Student: The target is a type II toxin-antitoxin system death-on-curing family toxin from Actinomycetota.

Target sequence: MTEYLTLKQLITIACRVTASAEPPVRDWGLLESALARPQANIFGADAYPTVHEKVAALMHSLARNHALIDGNKRLAFMAAYMMYSLNGYELDPPSVDDGEEFVLAVARGDHEVPEIAKVLATWAAPFG

Starting antibody Fv, numbered sequentially along each chain: VH: QVQLVQSGAEVKKPGSSVKVSCKASGGSFSITVVHWVRQAPGQGLEWMGIILPKYGTAYYNQRFKGRVTITADESTSTAYMELSSLRSEDTAVYYCARAPIVYMSSTDEEVWGQGTLVTVSS VL: DIVMTQTPLSLSVTPGQPASISCRSSQSLLIYDWLAELHWYLQKPGQSPQLLIYEASNRASGVPDRFSGSGSGTDFTLKISRVEAEDVGVYYCMQDFNTPDTFGQGTKLEIK

Computed backbone of the complex, before any changes:
Amino acid sequence: MTEYLTLKQLITIACRVTASAEPPVRDWGLLESALARPQANIFGADAYPTVHEKVAALMHSLARNHALIDGNKRLAFMAAYMMYSLNGYELDPPSVDDGEEFVLAVARGDHEVPEIAKVLATWAAPFG
Amino acid sequence: QVQLVQSGAEVKKPGSSVKVSCKASGGSFSITVVHWVRQAPGQGLEWMGIILPKYGTAYYNQRFKGRVTITADESTSTAYMELSSLRSEDTAVYYCARAPIVYMSSTDEEVWGQGTLVTVSS
Amino acid sequence: DIVMTQTPLSLSVTPGQPASISCRSSQSLLIYDWLAELHWYLQKPGQSPQLLIYEASNRASGVPDRFSGSGSGTDFTLKISRVEAEDVGVYYCMQDFNTPDTFGQGTKLEIK
């Protein structure tokens, strides 16, 4: 059974990546929408069936929706990292720069969810 | 400085419901969470759920499988926990606790209510 | 659910002596390398629980410096350098890394 991020967890990450007790939230609805997306259901079936697709959907929304005034890309990466951790994976890009460049590309609209999921699947390692 | 005052003890029949209130005084719920935790006689602590009062978003321990509902009213600085379909094993002291979402300094506080004894007996 | 296992479950200590309580989680509580979601509570006889240590090693407001927390990943320790009479009660570790939050079984500390 897939574990999903809560709003409390997402806000905690947002506070930490912005080094602020009050995250600079521009639009709370966009944060909630991003959290809901991995669980999206179409006619009784998951819109995002695999853990990789679910994390990709979360990352896509957080990186593109600009729910925060600042820190959206770091939020998107760390939220993806945490969601993988909850599901028994460590998200391990080849380098910090590769991870950052990829999230920048997602934020620019260069990748859709299926493509993001493929990249994340190559970076996600089960742990034990 | 903040105090949480809970509603008084209750005696309930199996199959009924109970609603416990938790009122904050001397502070606000802004950028906080409220936990609900129970303790059966002679037992340890069991987490029931949490609410982010500013946003109205609640999360529950699946052990209670839809029997618990947690709500908050920002205008009165009061959180509520309702437990339905009561059983004898639900006899416990029920606590609320208010905490910051993130501790950023040693002056951030977590505060617990005094507890509410709920006794379920036939 | 993340299982939190405390050892010992009961501890009897001569006043002025140190005490140590261990807590082990069934999975890592560390987000990346900078956030441990492990907290310690004390419940004194007849009282509500109170936070002692947050995020593995930070003392909560008003907690004496004889209390310290350490550890990361899955293994955490609470230490009391010199136990005093007011330290009696039940100590709980708790994780809020994943829902549901879970507590250890508790460690009862008594003065002998």

Tutor: All structures and binding outcomes here are computed predictions, not measurements.

Student: What does L:Ile31Trp do? This light-chain isoleucine touches the target's Met82.

Tutor: Predicted binding is about the same, so the start remains the baseline. Tryptophan also reaches target Gln9 and Ile13, with no evident benefit.

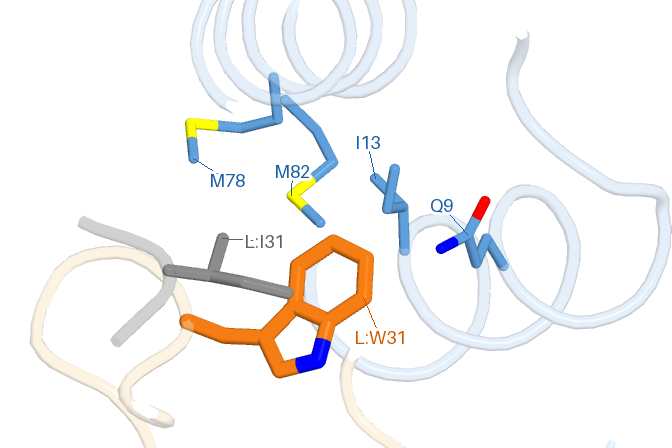
L:Ile31Trp near Gln9, Ile13 and Met82, with the old side chain gray, the new one orange and target residues blue. The close-ups each come from a single predicted structure, whose polar contacts are dashed; the discussion ignores those that don't recur across predictions.

Student: And the heavy-chain mutation H:Leu52Val, where leucine lies against target Leu7 and Lys8?

Tutor: Computed binding goes down. No reliable pose emerges, so it is only a guess that valine is too short.

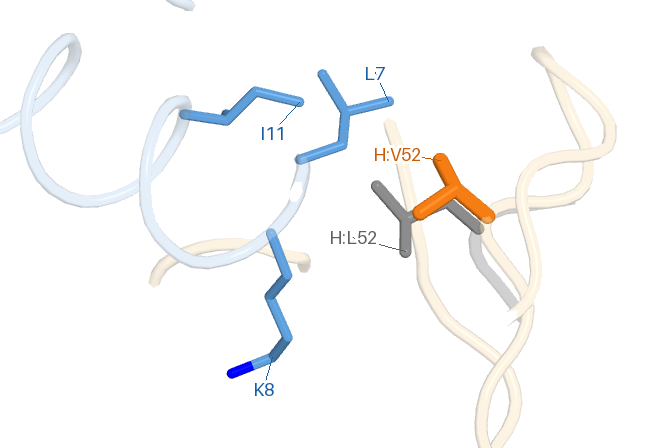
H:Leu52Val beside target Leu7, Lys8 and Ile11.

Student: H:Tyr59 touches target Thr6 and Leu7 and hydrogen-bonds to the latter's backbone. What about H:Tyr59Lys?

Tutor: Predicted binding is far weaker. The mutant's placement is uncertain, but a flexible lysine probably cannot replace a rigid ring presenting a hydroxyl.

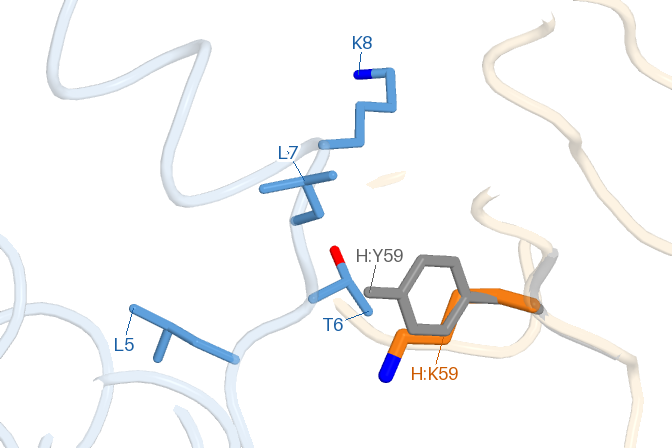
H:Tyr59Lys overlaid on the baseline pose, near target Thr6 and Leu7.

Student: How about L:Ile31Phe with L:Leu35Pro? The isoleucine contacts target Met82, while the leucine grazes Arg16.

Tutor: The pair is expected to enhance affinity greatly and becomes the baseline. Phenylalanine meets target Met78, Tyr81 and Met82, proline rests against Arg16, and L:Asn98 gains a hydrogen bond to Gln9. Fuller hydrophobic packing or a stiffer CDR-L1 could be responsible.

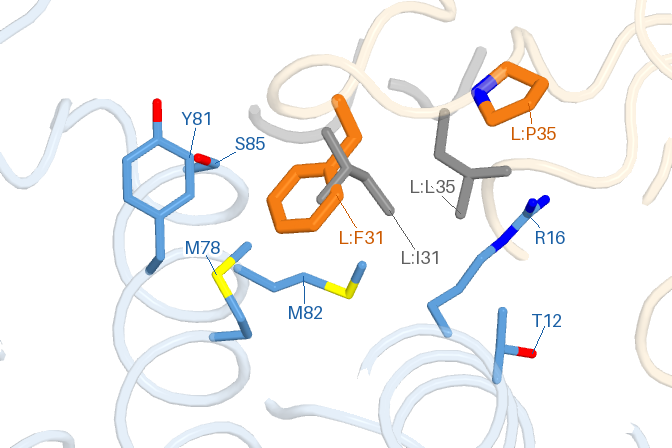
L:Ile31Phe and L:Leu35Pro with target Arg16, Met78, Tyr81 and Met82.

Student: H:Val102 sits on target Thr12 and Cys15, and L:Trp34 on Ile13, Arg16 and Met78. What do H:Val102Tyr and L:Trp34Ile do together?

Tutor: They are strongly disfavored by the calculation. Tyrosine contacts target Cys15 and Arg16, while isoleucine keeps only Arg16. Losing the broad indole may matter, though the bulky tyrosine could share the blame.

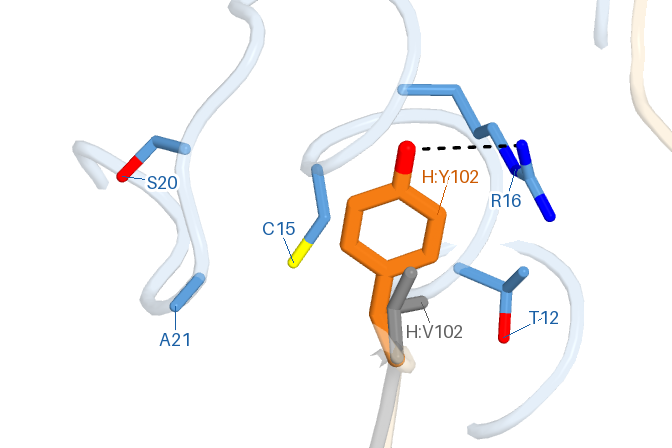
H:Val102Tyr among target Thr12, Cys15 and Arg16.

Student: What about L:Asn98Val, at the asparagine hydrogen-bonded to target Gln9?

Tutor: Computed binding hardly moves, and the baseline stays. Valine only brushes target Gln9 and Leu86, so that bond seems dispensable.

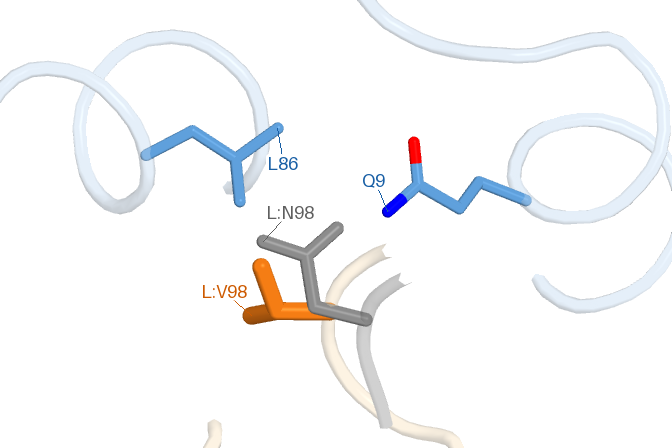
L:Asn98Val near target Gln9 and Leu86.

Student: And H:Val102Ile with L:Pro35Leu? Valine touches target Thr12 and Cys15, and proline Arg16.

Tutor: This mutant is expected to reduce affinity. Isoleucine keeps valine's partners and adds target Arg16, but leucine makes no lasting contact. That suggests the proline is useful, without isolating its effect.

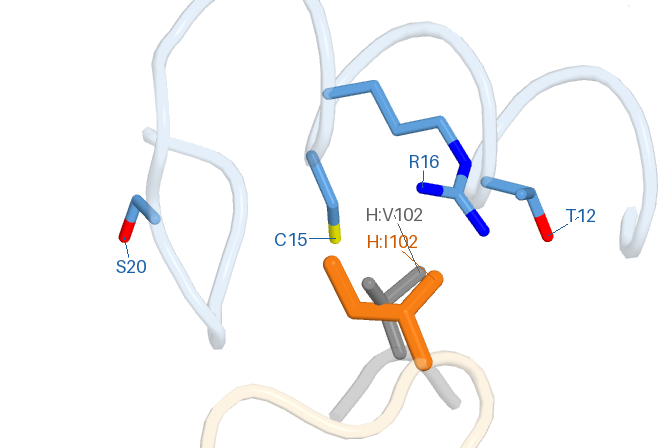
H:Val102Ile beside target Thr12, Cys15 and Arg16.

Student: H:Tyr55 contacts target Leu7, Ile11 and Trp28, L:Trp34 covers Ile13, Arg16 and Met78, and L:Glu55 forms a salt bridge with Arg16. What happens with H:Tyr55Ile, L:Trp34Asp and L:Glu55Asn?

Tutor: Predicted binding is weaker, and the antibody sits differently. Isoleucine now meets target Val17 and Met78, aspartate touches Thr6 and hydrogen-bonds to the Lys8 backbone, and asparagine has no stable partner. Removing two aromatics and a salt bridge plausibly undermines the original arrangement.

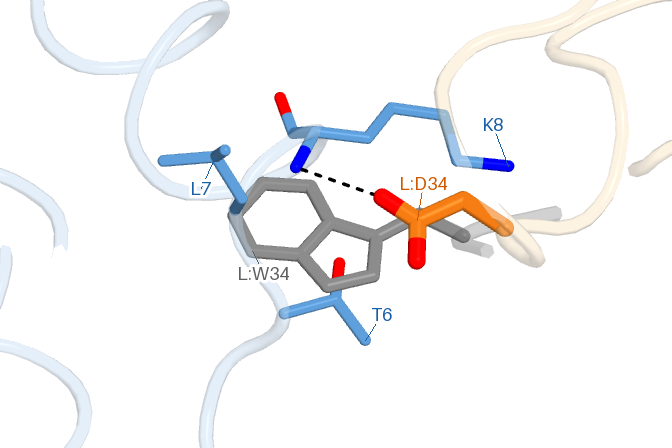
L:Trp34Asp near target Thr6 and Lys8, with the baseline antibody overlaid on the mutant's pose.

Student: What about H:Tyr55Phe alone, on that patch of target Leu7, Ile11 and Trp28?

Tutor: Computed binding goes up, making this the baseline. Phenylalanine keeps those partners and adds target Glu32, while H:Lys54 reaches Trp28, although H:Ile50 leaves Lys8 and L:Asn98 loses its hydrogen bond. This largely nonpolar patch may prefer a ring without a hydroxyl to desolvate.

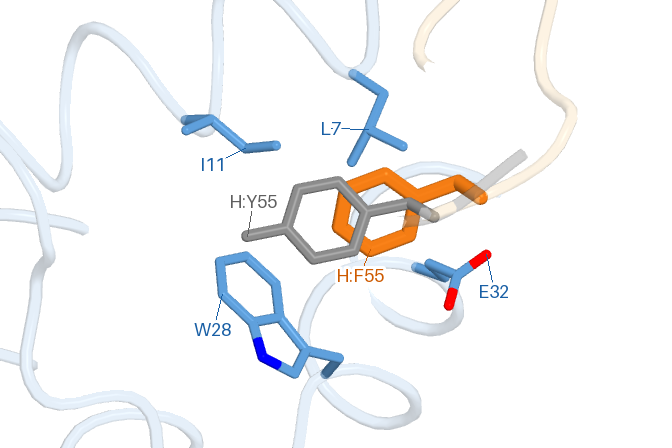
H:Tyr55Phe with target Leu7, Ile11, Trp28 and Glu32.

Student: H:Met104 lies along the target loop at Ala19, Ser20 and Ala21. How does H:Met104Ser fare?

Tutor: It is computed to be roughly neutral and is not kept. Serine loses touch with the loop, suggesting that this packing contributes little.

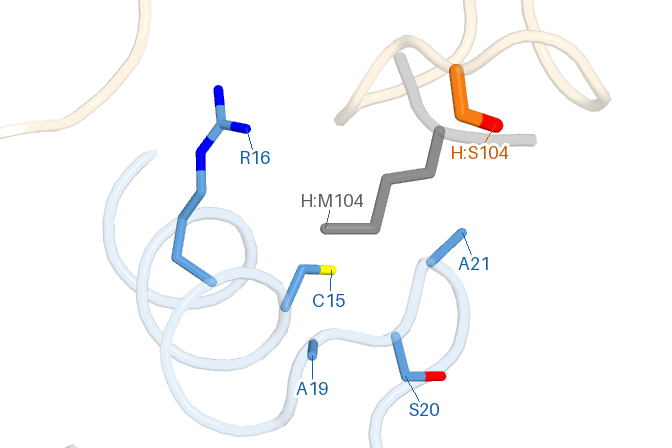
H:Met104Ser by target Ala19, Ser20 and Ala21.

Student: And H:Tyr59Phe, where tyrosine touches target Thr6 and hydrogen-bonds to the Leu7 backbone?

Tutor: Computed binding goes down sharply. The ring still meets target Thr6, but the hydrogen bond disappears and H:Leu52 loses Lys8. Unlike the hydroxyl of H:Tyr55, this one appears to anchor CDR-H2.

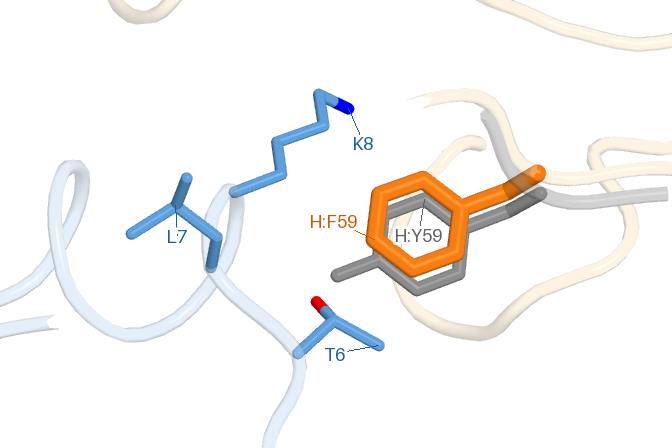
H:Tyr59Phe beside target Thr6, Leu7 and Lys8.

Student: What does L:Tyr32Ile do, given that tyrosine leans on target Met78 and Tyr81?

Tutor: Predicted binding is essentially unchanged, so tyrosine stays. Isoleucine holds target Tyr81, while both it and L:Trp34 lose Met78. An aromatic ring seems optional here.

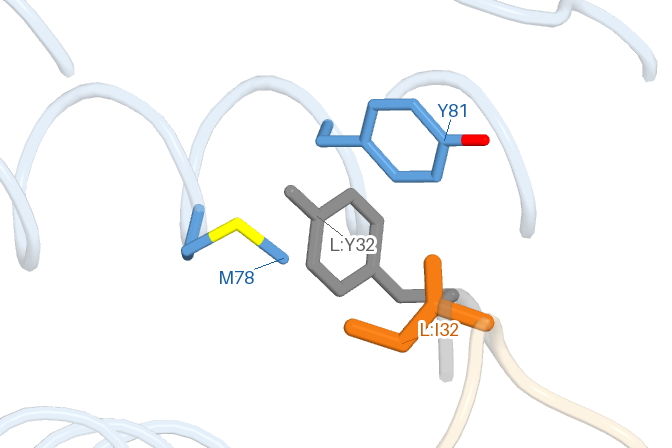
L:Tyr32Ile near target Met78 and Tyr81.

Student: H:Phe29 grazes target Glu22, H:Leu52 contacts Leu7 and Lys8, and H:Ile101 contacts Ile11 and Thr12. What about H:Phe29Ile, H:Leu52Tyr and H:Ile101Leu?

Tutor: The combination is computed to be highly unfavorable. H:Ile29 has no persistent contact, H:Tyr52 adds target Ile11, and H:Leu101 loses Thr12. A poorer fit against the helix is possible, but the contacts do not explain so large a drop.

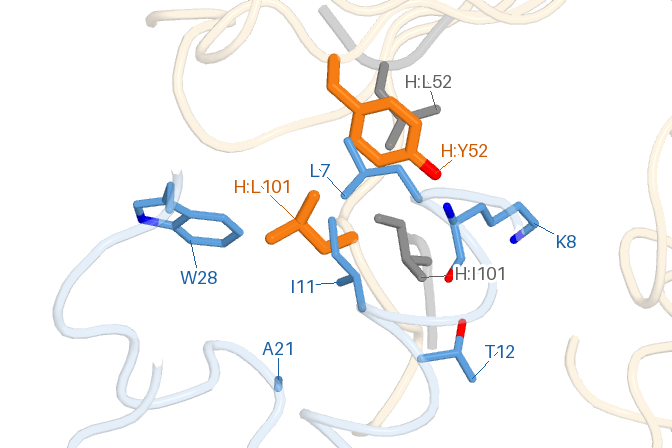
H:Leu52Tyr and H:Ile101Leu with target Leu7, Lys8, Ile11 and Thr12.

Student: And H:Phe29Ser, L:Phe31Ile and L:Asp101Ser? H:Phe29 and L:Asp101 just skim target Glu22 and Lys8 respectively, while L:Phe31 covers Met78, Tyr81 and Met82.

Tutor: This mutant is favored by the calculation and becomes the baseline. Neither serine makes firm contact, and isoleucine gives up target Met78. Elsewhere, H:Ile50 regains Lys8, H:Val102 reaches Ala21 and L:Trp34 reaches Val17. The benefit may come from loops settling differently, and no single mutation can claim it.

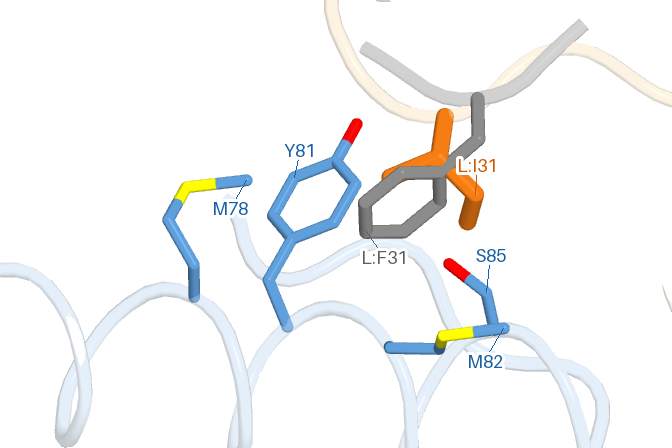
L:Phe31Ile beside target Met78, Tyr81 and Met82.

Student: H:Ile101 now touches target Lys8, Ile11 and Thr12, H:Met104 spans Arg16 and Ala19 through Ala21, and L:Leu30 has no regular partner. What about H:Ile101Val, H:Met104Thr and L:Leu30Lys?

Tutor: Computed binding stays about level, and the baseline stands. Valine keeps the same partners, threonine only brushes target Ala21, and lysine remains unengaged. Valine may preserve the fit because it is beta-branched like isoleucine.

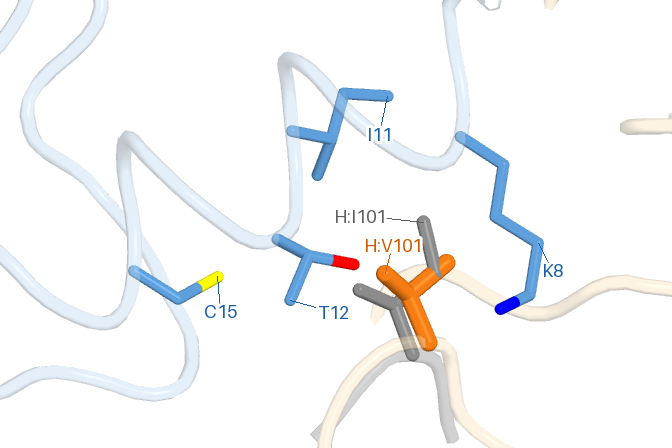
H:Ile101Val among target Lys8, Ile11 and Thr12.

Student: How do H:Ser29Asn, H:Ile31Phe and H:Phe55Pro fare? Serine skims target Glu22, isoleucine touches Trp28, and phenylalanine meets Leu7, Ile11 and Trp28.

Tutor: Predicted affinity is similar, so none is carried forward. Asparagine still only skims target Glu22, and proline loses Ile11. H:Phe31 covers target Ile11, Pro23 and Trp28, and its backbone hydrogen-bonds to Glu22, while H:Thr57 bonds to Glu32. Gains and losses may cancel.

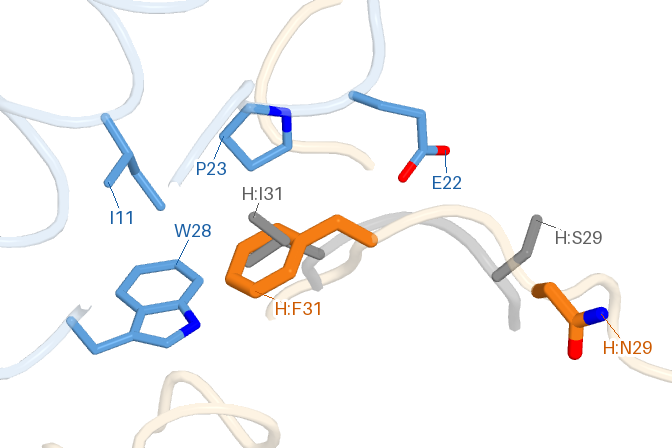
H:Ile31Phe and H:Ser29Asn with target Ile11, Glu22, Pro23 and Trp28.

Student: What about H:Tyr59Ser with L:Trp34Asp? Tyrosine touches target Thr6 and hydrogen-bonds to the Leu7 backbone, while tryptophan covers Ile13, Arg16, Val17 and Met78.

Tutor: Predicted binding is much weaker, and the pose changes. Serine only grazes target Ala19, while aspartate lies against Lys8 and hydrogen-bonds to its backbone. Two small polar side chains probably cannot hold the arrangement the aromatics support, though their effects cannot be separated here.

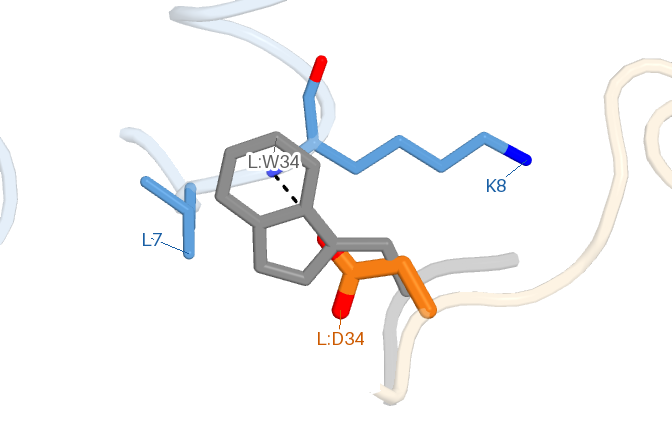
L:Trp34Asp near target Leu7 and Lys8, with the baseline antibody overlaid on the mutant's pose.

Student: Which design ranks highest overall?

Tutor: The one carrying H:Phe29Ser, H:Tyr55Phe, L:Leu35Pro and L:Asp101Ser, with L:Ile31 restored. Its predicted binding is far stronger than the starting design's, and its interface is confidently modelled.

Its sequence: VH: QVQLVQSGAEVKKPGSSVKVSCKASGGSSSITVVHWVRQAPGQGLEWMGIILPKFGTAYYNQRFKGRVTITADESTSTAYMELSSLRSEDTAVYYCARAPIVYMSSTDEEVWGQGTLVTVSS VL: DIVMTQTPLSLSVTPGQPASISCRSSQSLLIYDWPAELHWYLQKPGQSPQLLIYEASNRASGVPDRFSGSGSGTDFTLKISRVEAEDVGVYYCMQDFNTPSTFGQGTKLEIK

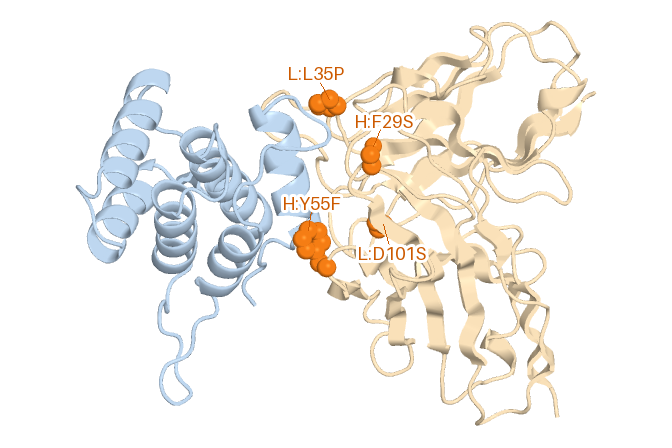
The whole final complex, with the target pale blue, the antibody pale orange and side chains differing from the start as orange spheres.

Student: What does this target want from a binder?

Tutor: Most clearly, the predictions favor H:Tyr59, with its hydroxyl on the target's Leu7 backbone. Around target Leu7, Lys8, Ile11 and Trp28, they favor the nonpolar H:Phe55 and H:Leu52.

With less certainty, since the mutations come in groups, they favor a broad L:Trp34 and a rigid L:Pro35 near target Arg16, and compact, beta-branched side chains like H:Ile101 and H:Val102 against Thr12. The modelled interface also pairs target Lys8 with L:Glu37 and L:Asp96, and Arg16 with L:Glu55, though no mutant isolates these salt bridges.

H:Met104, L:Ile31, L:Tyr32 and L:Asn98 tolerate the replacements tried. The predictions argue against removing the H:Tyr59 hydroxyl, shortening H:Leu52 and, probably, making L:Trp34 smaller or charged.